# Variants of a nanobody against cytidine deaminase

Target, cytidine deaminase: MLCRKAEEALENAYCPYSKYRVGAAVMTGSGKVYTGCNIENSSYGASNCGERTAVFNAVSSGERNLTAIAVFTDIGNPPPFPCGICRQVLSEFCGGDTPVIVFDGEKSVYNLTLEELLPYSFELKSES

Starting nanobody, numbered sequentially along the chain: QVQLVESGGGLVQPGGSLRLSCAASGFTIEDNLMTWVRQAPGKGPEWIADIIGNYVTNRDDSTKGRFTISRDNAKNTLYLQMTSLKPEDTALYYCTALVFGEDEDPGPRTYRGPGTQVTVSS

Backbone model:
């Protein structure tokens, strides 16, 4: 369900500048799932990634504890690993052992924790 | 009730092949993240490969090209096809499941089976 919700959320992506669609879903401690997609801006610093959008939906609905995160792109390269800003936003609401599932249009899945994302993100650019 | 039961392990000669099975009950494996893990005595766990839906990654370079993760949705069973086995592949092999919950049964919850022993020896 979580990963299917991330796939569905991608359809609403607003990404005219990068053409890189991202859908995301977060699960909360109450068992609810909130979704988001990337929302780009012509001023790049104003863009909002899919996983931040999902977190903001969850928190603005009264949730405070995230228990799983899924991030999807329908394009094969690169996989949609959360960036440093998005990792910081996620870490405000969940611990380093929280599962983060990243999957892409080349049918790859990366089963990670939030803590693993920092070193994996640097290494994957050189190895994937 | 969630249950994972591995089978198919045993003693095999170097260069041989085995297919491990992980029979799952209490959840649908297609919708959840399934993983094969191995652990040799005195060593930490090694994550071999993951599968969810039609998405697969082999995480372990030492088994890439030799081990293949798959599943049969009708049997709700996960597989690990192992070929070109080496003595260093000797380990306890077990499956894990990251089961995403629903409103009435919130998750995620992680489950692991008891494992099946694979011994590669002459």
């Amino acid at each position: 369900m979580l990963c299917r919700k991330a796939e569905e959320a991608l359809e609403n992506a607003y990404c005219p500048y990068s053409k890189y669609r991202v859908g995301a879903a977060v699960m909360t401690g109450s068992g609810k799932v909130y979704t988001g997609c990337n929302i780009e801006n012509s001023s790049y610093g104003a863009s909002n990634c899919g996983e931040r959008t999902a977190v903001f939906n969850a928190v603005s609905s009264g949730e405070r504890n995230l228990t799983a995160i899924a991030v999807f792109t329908d394009i094969g390269n690169p996989p949609p690993f959360p960036c440093g800003i998005c990792r910081q936003v996620l870490s405000e609401f969940c611990g380093g052992d929280t599962p983060v599932i990243v999957f892409d249009g080349e049918k790859s899945v990366y089963n990670l924790t939030l803590e693993e994302l920092l070193p994996y993100s640097f290494e994957l650019k050189s190895e994937s | 009730q969630v249950q994972l039961v591995e089978s198919g392990g045993g003693l095999v000669q170097p260069g041989g092949s085995l297919r491990l099975s992980c029979a799952a009950s209490g959840f649908t494996i297609e919708d959840n993240l399934m993983t094969w893990v191995r652990q040799a005595p005195g060593k930490g766990p090694e994550w071999i490969a993951d599968i969810i839906g039609n998405y697969v990654t082999n995480r372990d370079d030492s088994t890439k090209g030799r081990f293949t993760i798959s599943r049969d949705n009708a049997k709700n069973t996960l597989y690990l096809q192992m070929t070109s086995l080496k003595p260093e592949d000797t380990a306890l092999y077990y499956c894990t499941a990251l089961v995403f919950g629903e409103d009435e049964d919130p998750g995620p919850r992680t489950y692991r089976g008891p494992g099946t022993q694979v011994t590669v020896s002459s």

None of these binders has been made or tested, so all structures and binding effects are predictions.

Variant 1. For Gly101Ala + Gly107Ser, the model expects binding to fall relative to the starting design, our first reference. In the binder's CDR3, Gly101 grazes target Met1 and Met27, while the Gly107 backbone hydrogen-bonds to target Thr67. The variant cannot be placed reliably on the target, so its contacts offer no explanation. Neither mutation is kept.

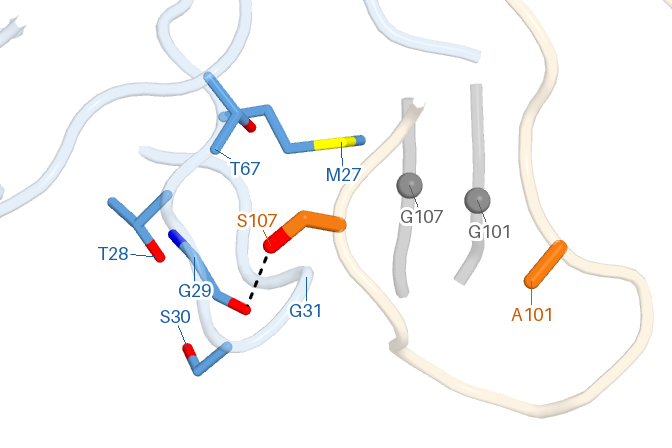
Gly101Ala and Gly107Ser near target Met27, Gly31 and Thr67, with old residues gray, new ones orange and the target's blue. The close-ups each come from a single predicted structure, whose polar contacts are dashed; the description keeps to bonds found in a majority of the models.

Variant 2. With Tyr55Asp + Phe100Leu, the binder is predicted to hold the target less firmly. Tyr55 in CDR2 hydrogen-bonds to target Glu7 and lies against target Phe72, Phe103 and Val109; Phe100 in CDR3 meets target Leu2 and Ala68. The new pose is uncertain, but removing both rings plausibly sacrifices nonpolar packing. The reference stands.

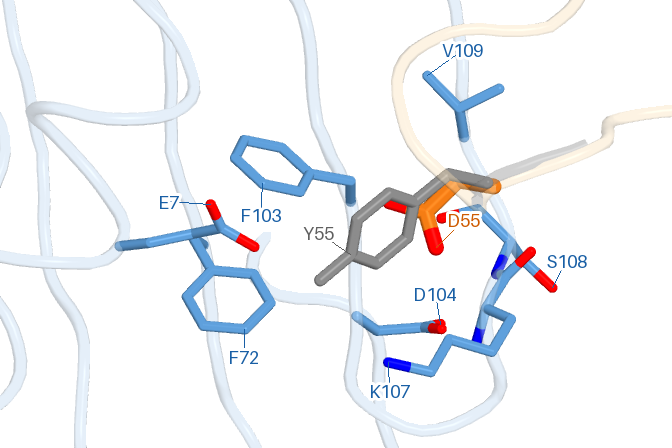
Tyr55Asp overlaid on the reference pose, beside target Glu7, Phe72 and Phe103.

Variant 3. Against the reference, Asn54Glu + Asp103Pro is predicted to give a better binder. In CDR2, Asn54 only brushes target Lys107, whereas the longer, negatively charged glutamate forms a salt bridge with it. In CDR3, proline adds faint contact with target Ser30 and Gly31 and may stiffen the loop. Either could contribute, and this variant becomes the reference.

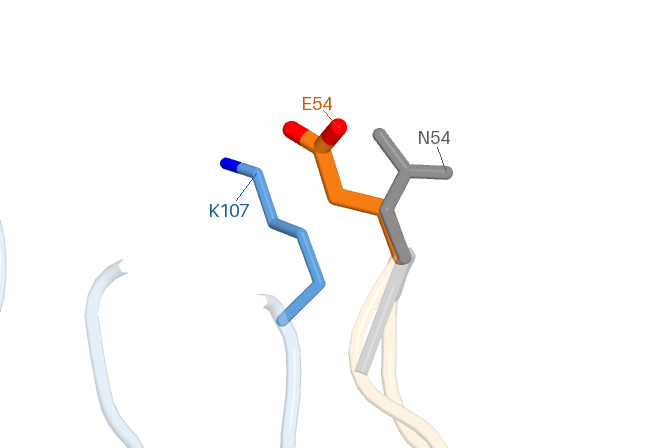
Asn54Glu beside target Lys107.

Variant 4. The computed outcome of Arg59His + Pro106Ala is a large loss of binding. Arg59 in CDR2 scarcely reaches target Asn111, while Pro106 in CDR3 rests on target Gly31. Losing the proline ring may loosen the loop, but no reliable pose emerges to support this. Both mutations are dropped.

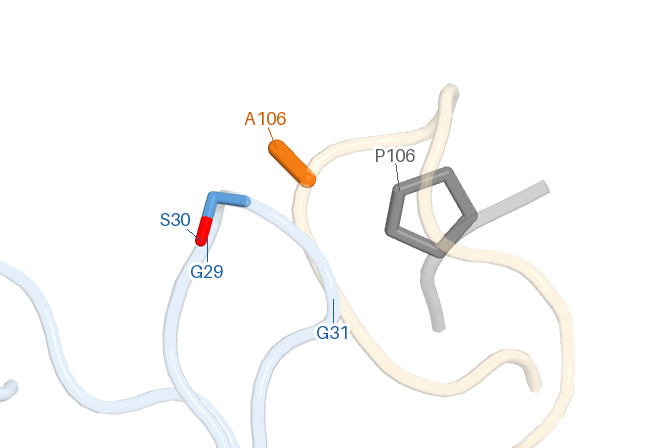
Pro106Ala overlaid on the reference pose, near target Gly29, Ser30 and Gly31.

Variant 5. Ile52Val + Val56Ser makes predicted binding stronger. Both CDR2 positions keep their partners: residue 52 sits against target Cys3 and Val109, and residue 56 shares a backbone hydrogen bond with target Lys107. Binder Pro106 loses its packing against target Gly31, so the contacts do not explain the gain. Both mutations enter the reference.

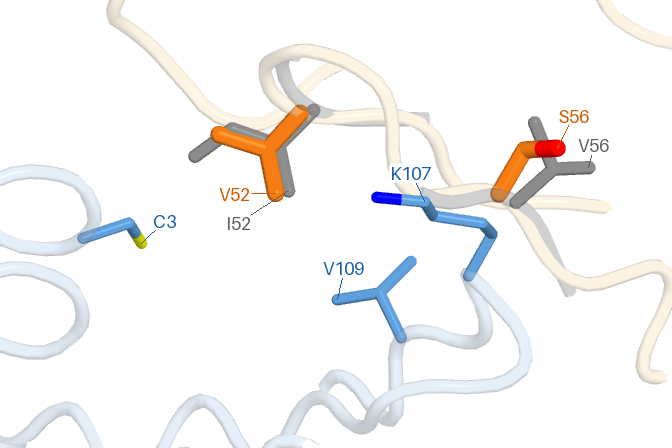
Ile52Val and Val56Ser with target Cys3, Lys107 and Val109.

Variant 6. Val52Ser + Pro103Asn greatly weakens modelled binding. Serine retains target Val109 but loses Cys3, and Asn103 makes no lasting contact. Elsewhere, binder Asp31 loses its salt bridge to target Arg4, and binder Asp50 its hydrogen bond to target Asn111. Serine may be too small and polar for this patch, although removing the proline could also matter. The reference is retained.

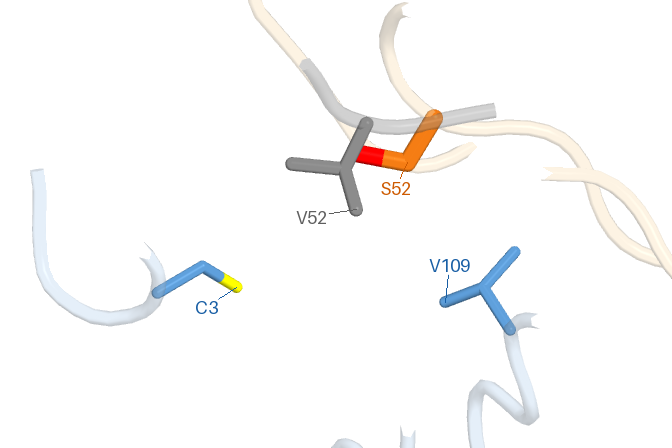
Val52Ser beside target Cys3 and Val109.

Variant 7. For Asp50Gln + Glu54Trp, binding is expected to fall sharply. Asp50 in CDR2 hydrogen-bonds to target Asn111, whereas the longer glutamine only skims target Val109 and Asn111. Glu54 touches target Lys107 just lightly in this reference, and tryptophan finds no steady partner. The lost hydrogen bond is a plausible cause, though not an isolated one. Neither mutation is kept.

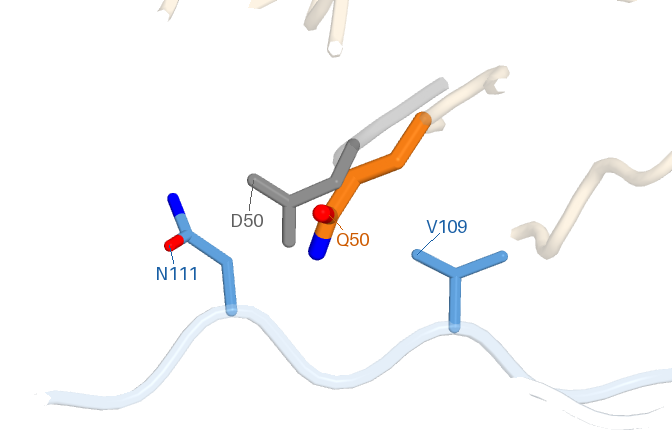
Asp50Gln beside target Val109 and Asn111.

Variant 8. With Val52Phe + Pro103Gln, the modelled binder holds the target far less firmly. Phenylalanine still meets target Cys3 and Val109, while Gln103 has no steady contact. As in variant 6, the salt bridge to target Arg4 and the hydrogen bond to target Asn111 disappear. The bulky ring may shift the binder, but both variants also remove Pro103, which could be the shared cause. The reference stands.

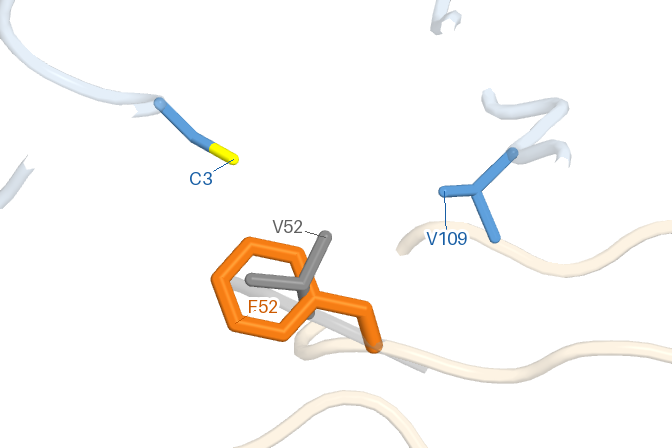
Val52Phe beside target Cys3 and Val109.

Variant 9. Against the reference, Tyr55Asn + Ser56Trp is predicted to leave a poorer binder. Asparagine gives up tyrosine's hydrogen bond to target Glu7 and its packing against target Phe72, Phe103 and Val109. Trp56 loses the backbone bond to target Lys107 and makes only glancing contacts. A ring at the neighboring position apparently cannot replace the tyrosine, and the pair is discarded.

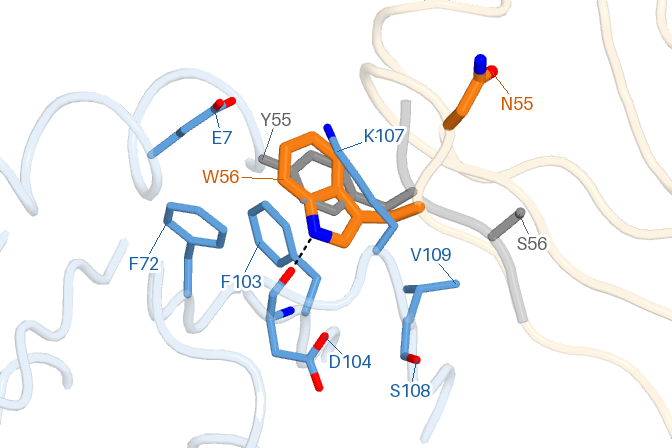
Tyr55Asn and Ser56Trp among target Glu7, Phe72, Phe103 and Lys107.

Variant 10. The predicted outcome of Ser56Ala + Phe100Val is a large loss of binding. In the reference, Phe100 spans target Leu2, Cys3, Met27, Ala68 and Ile101. Valine is probably too short to cover this hydrophobic patch, whereas alanine could in principle preserve the backbone bond at position 56. Without a dependable pose, this remains an inference. The reference is unchanged.

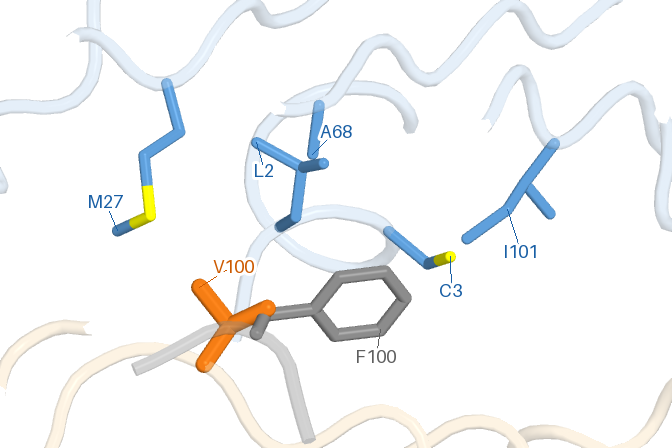
Phe100Val among target Leu2, Cys3, Met27, Ala68 and Ile101.

Variant 11. Thr35Ser + Thr57Trp makes computed binding much weaker. Position 35 in CDR1 grazes target Asn111 with either side chain. In CDR2, Thr57 hydrogen-bonds to the backbone of target Val109; tryptophan lies against target Val109 and Tyr110 but lacks that bond. A small hydroxyl seems to suit this strand better than added bulk. Neither mutation is carried forward.

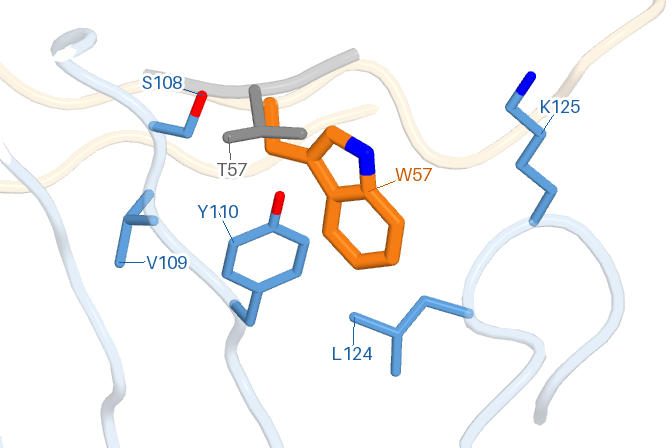
Thr57Trp near target Ser108, Val109 and Tyr110.

Variant 12. Glu102Asp + Gly107Tyr leaves predicted binding essentially unchanged. In CDR3, residue 102 remains marginal to the interface, while tyrosine turns a light touch on target Thr67 into packing. Binder Pro106 also gains contact with target Gly29 and a backbone hydrogen bond to target Thr67. There appears to be room for a ring here, but extra contacts need not bring a benefit. The reference stays.

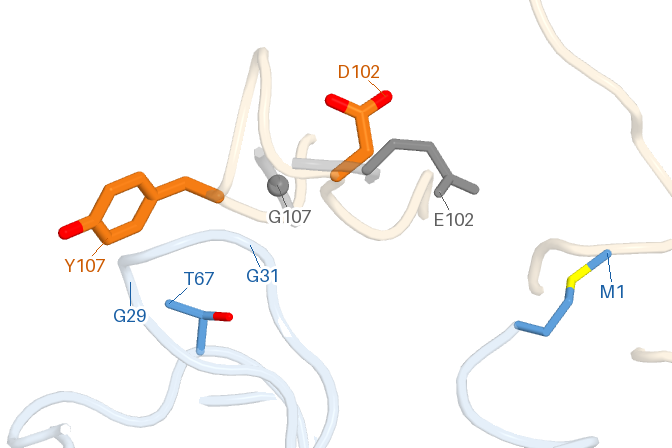
Glu102Asp and Gly107Tyr with target Met1, Gly29, Gly31 and Thr67.

Variant 13. For Asp31Lys + Tyr55Glu, the model expects binding to fall steeply. Asp31 in CDR1 pairs with target Arg4 and shares a backbone hydrogen bond with target Met1. The variant has no trustworthy pose, but lysine could repel the arginine, and glutamate would bring charge against target Phe72 and Phe103 in place of a ring. Both mutations are dropped.

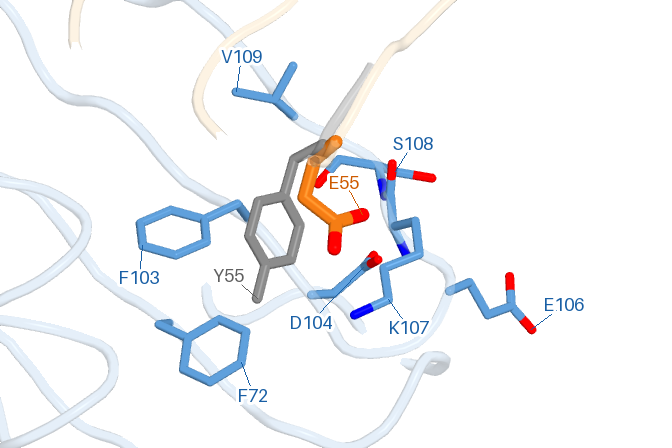
Tyr55Glu overlaid on the reference pose, near target Phe72, Phe103 and Lys107.

Variant 14. With Ile29Leu + Glu102Leu, the binder is expected to hold the target more firmly. Position 29 in CDR1 makes no steady contact before or after, and Leu102 loses glutamate's faint contacts with target Met1 and Gly31. Binder Pro106 settles back against target Gly31. An indirect effect on loop shape is possible, since neither leucine explains the gain by contact. This variant becomes the reference.

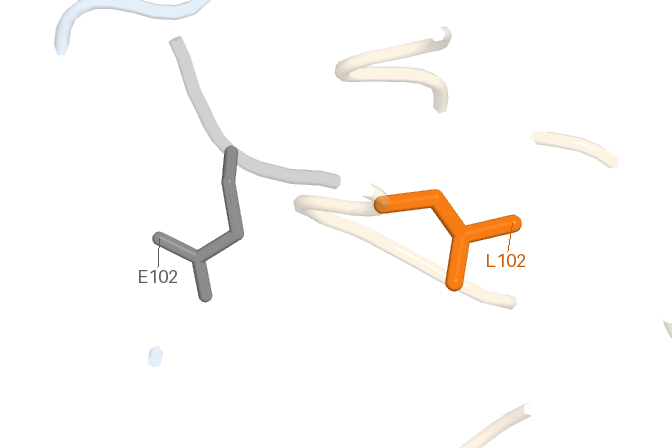
Glu102Leu with the earlier binder overlaid on the new pose and no target residue close enough to draw.

Variant 15. Against the reference, Asp31Glu + Glu54Asp is predicted to leave the binder about as good. Glu31 merely brushes target Met1 and Arg4, without the salt bridge, and position 54 still grazes target Lys107. Binder Thr57 loses its packing against target Val109. The salt bridge thus seems dispensable, at least when the negative charge remains. The reference is retained.

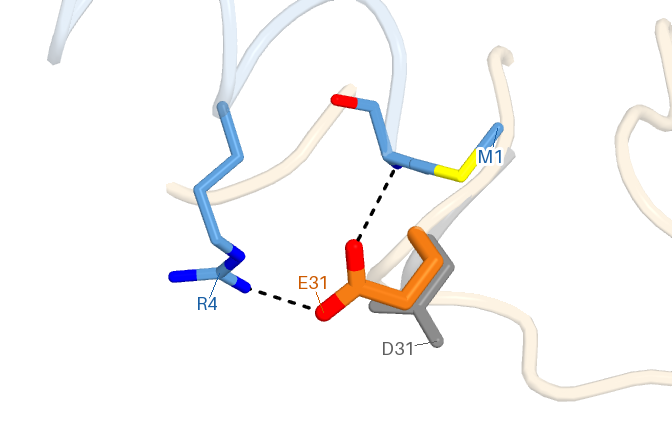
Asp31Glu beside target Met1 and Arg4.

Variant 16. The modelled outcome of Asp31Ile + Pro108Ser is a large loss of binding. Isoleucine loses target Arg4 and hardly reaches target Met1. In CDR3, Pro108 nestles against target Thr67 and Pro99, whereas serine hydrogen-bonds to that threonine's backbone and side chain. These new bonds apparently cannot offset the lost charge, the lost proline packing, or both. Neither mutation is kept.

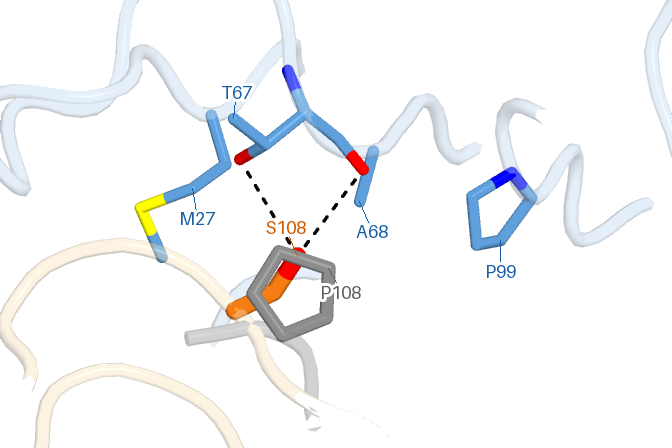
Pro108Ser among target Met27, Thr67, Ala68 and Pro99.

The best design overall is variant 14, which carries Ile29Leu + Ile52Val + Asn54Glu + Val56Ser + Glu102Leu + Asp103Pro. It is predicted to bind far better than the starting design, with moderate confidence in the modelled interface.

Final sequence: QVQLVESGGGLVQPGGSLRLSCAASGFTLEDNLMTWVRQAPGKGPEWIADIVGEYSTNRDDSTKGRFTISRDNAKNTLYLQMTSLKPEDTALYYCTALVFGLPEDPGPRTYRGPGTQVTVSS

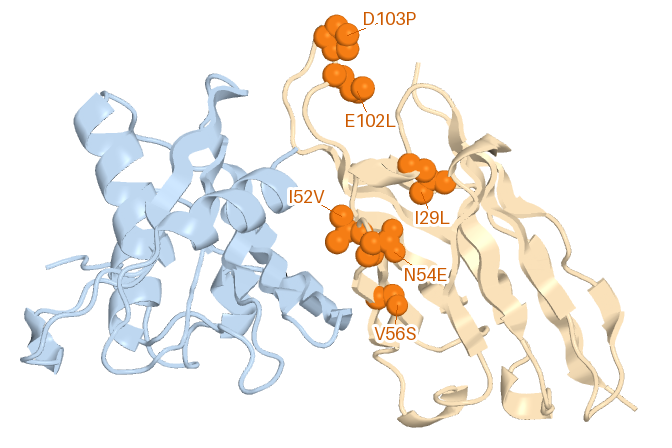
The final complex, with the target pale blue, the binder pale orange and side chains that differ from the start as orange spheres.

The predictions favor a binder with two aromatic anchors: Tyr55, which covers target Phe72 and Phe103 while bonding to target Glu7, and Phe100, on target Leu2, Met27, Ala68 and Ile101. Along the target strand from Lys107 to Asn111, they favor compact hydrogen-bonding residues (Asp50, Thr57 and, through its backbone, Ser56) beside a modest hydrophobic side chain, Val52. Binder Leu33, Leu98, Pro106 and Pro108 supply further nonpolar packing. Acidic side chains at binder positions 31 and 54 suit target Arg4 and Lys107, and Pro103 and the leucines at 29 and 102 accompany predicted gains despite little or no contact.

The predictions argue against shrinking or charging the aromatic anchors, placing bulky rings at binder positions 52, 54, 56 or 57, making position 52 polar, removing the acids at 31 and 50, or replacing the CDR3 prolines. Because every variant changes two residues, each single-position preference remains an inference.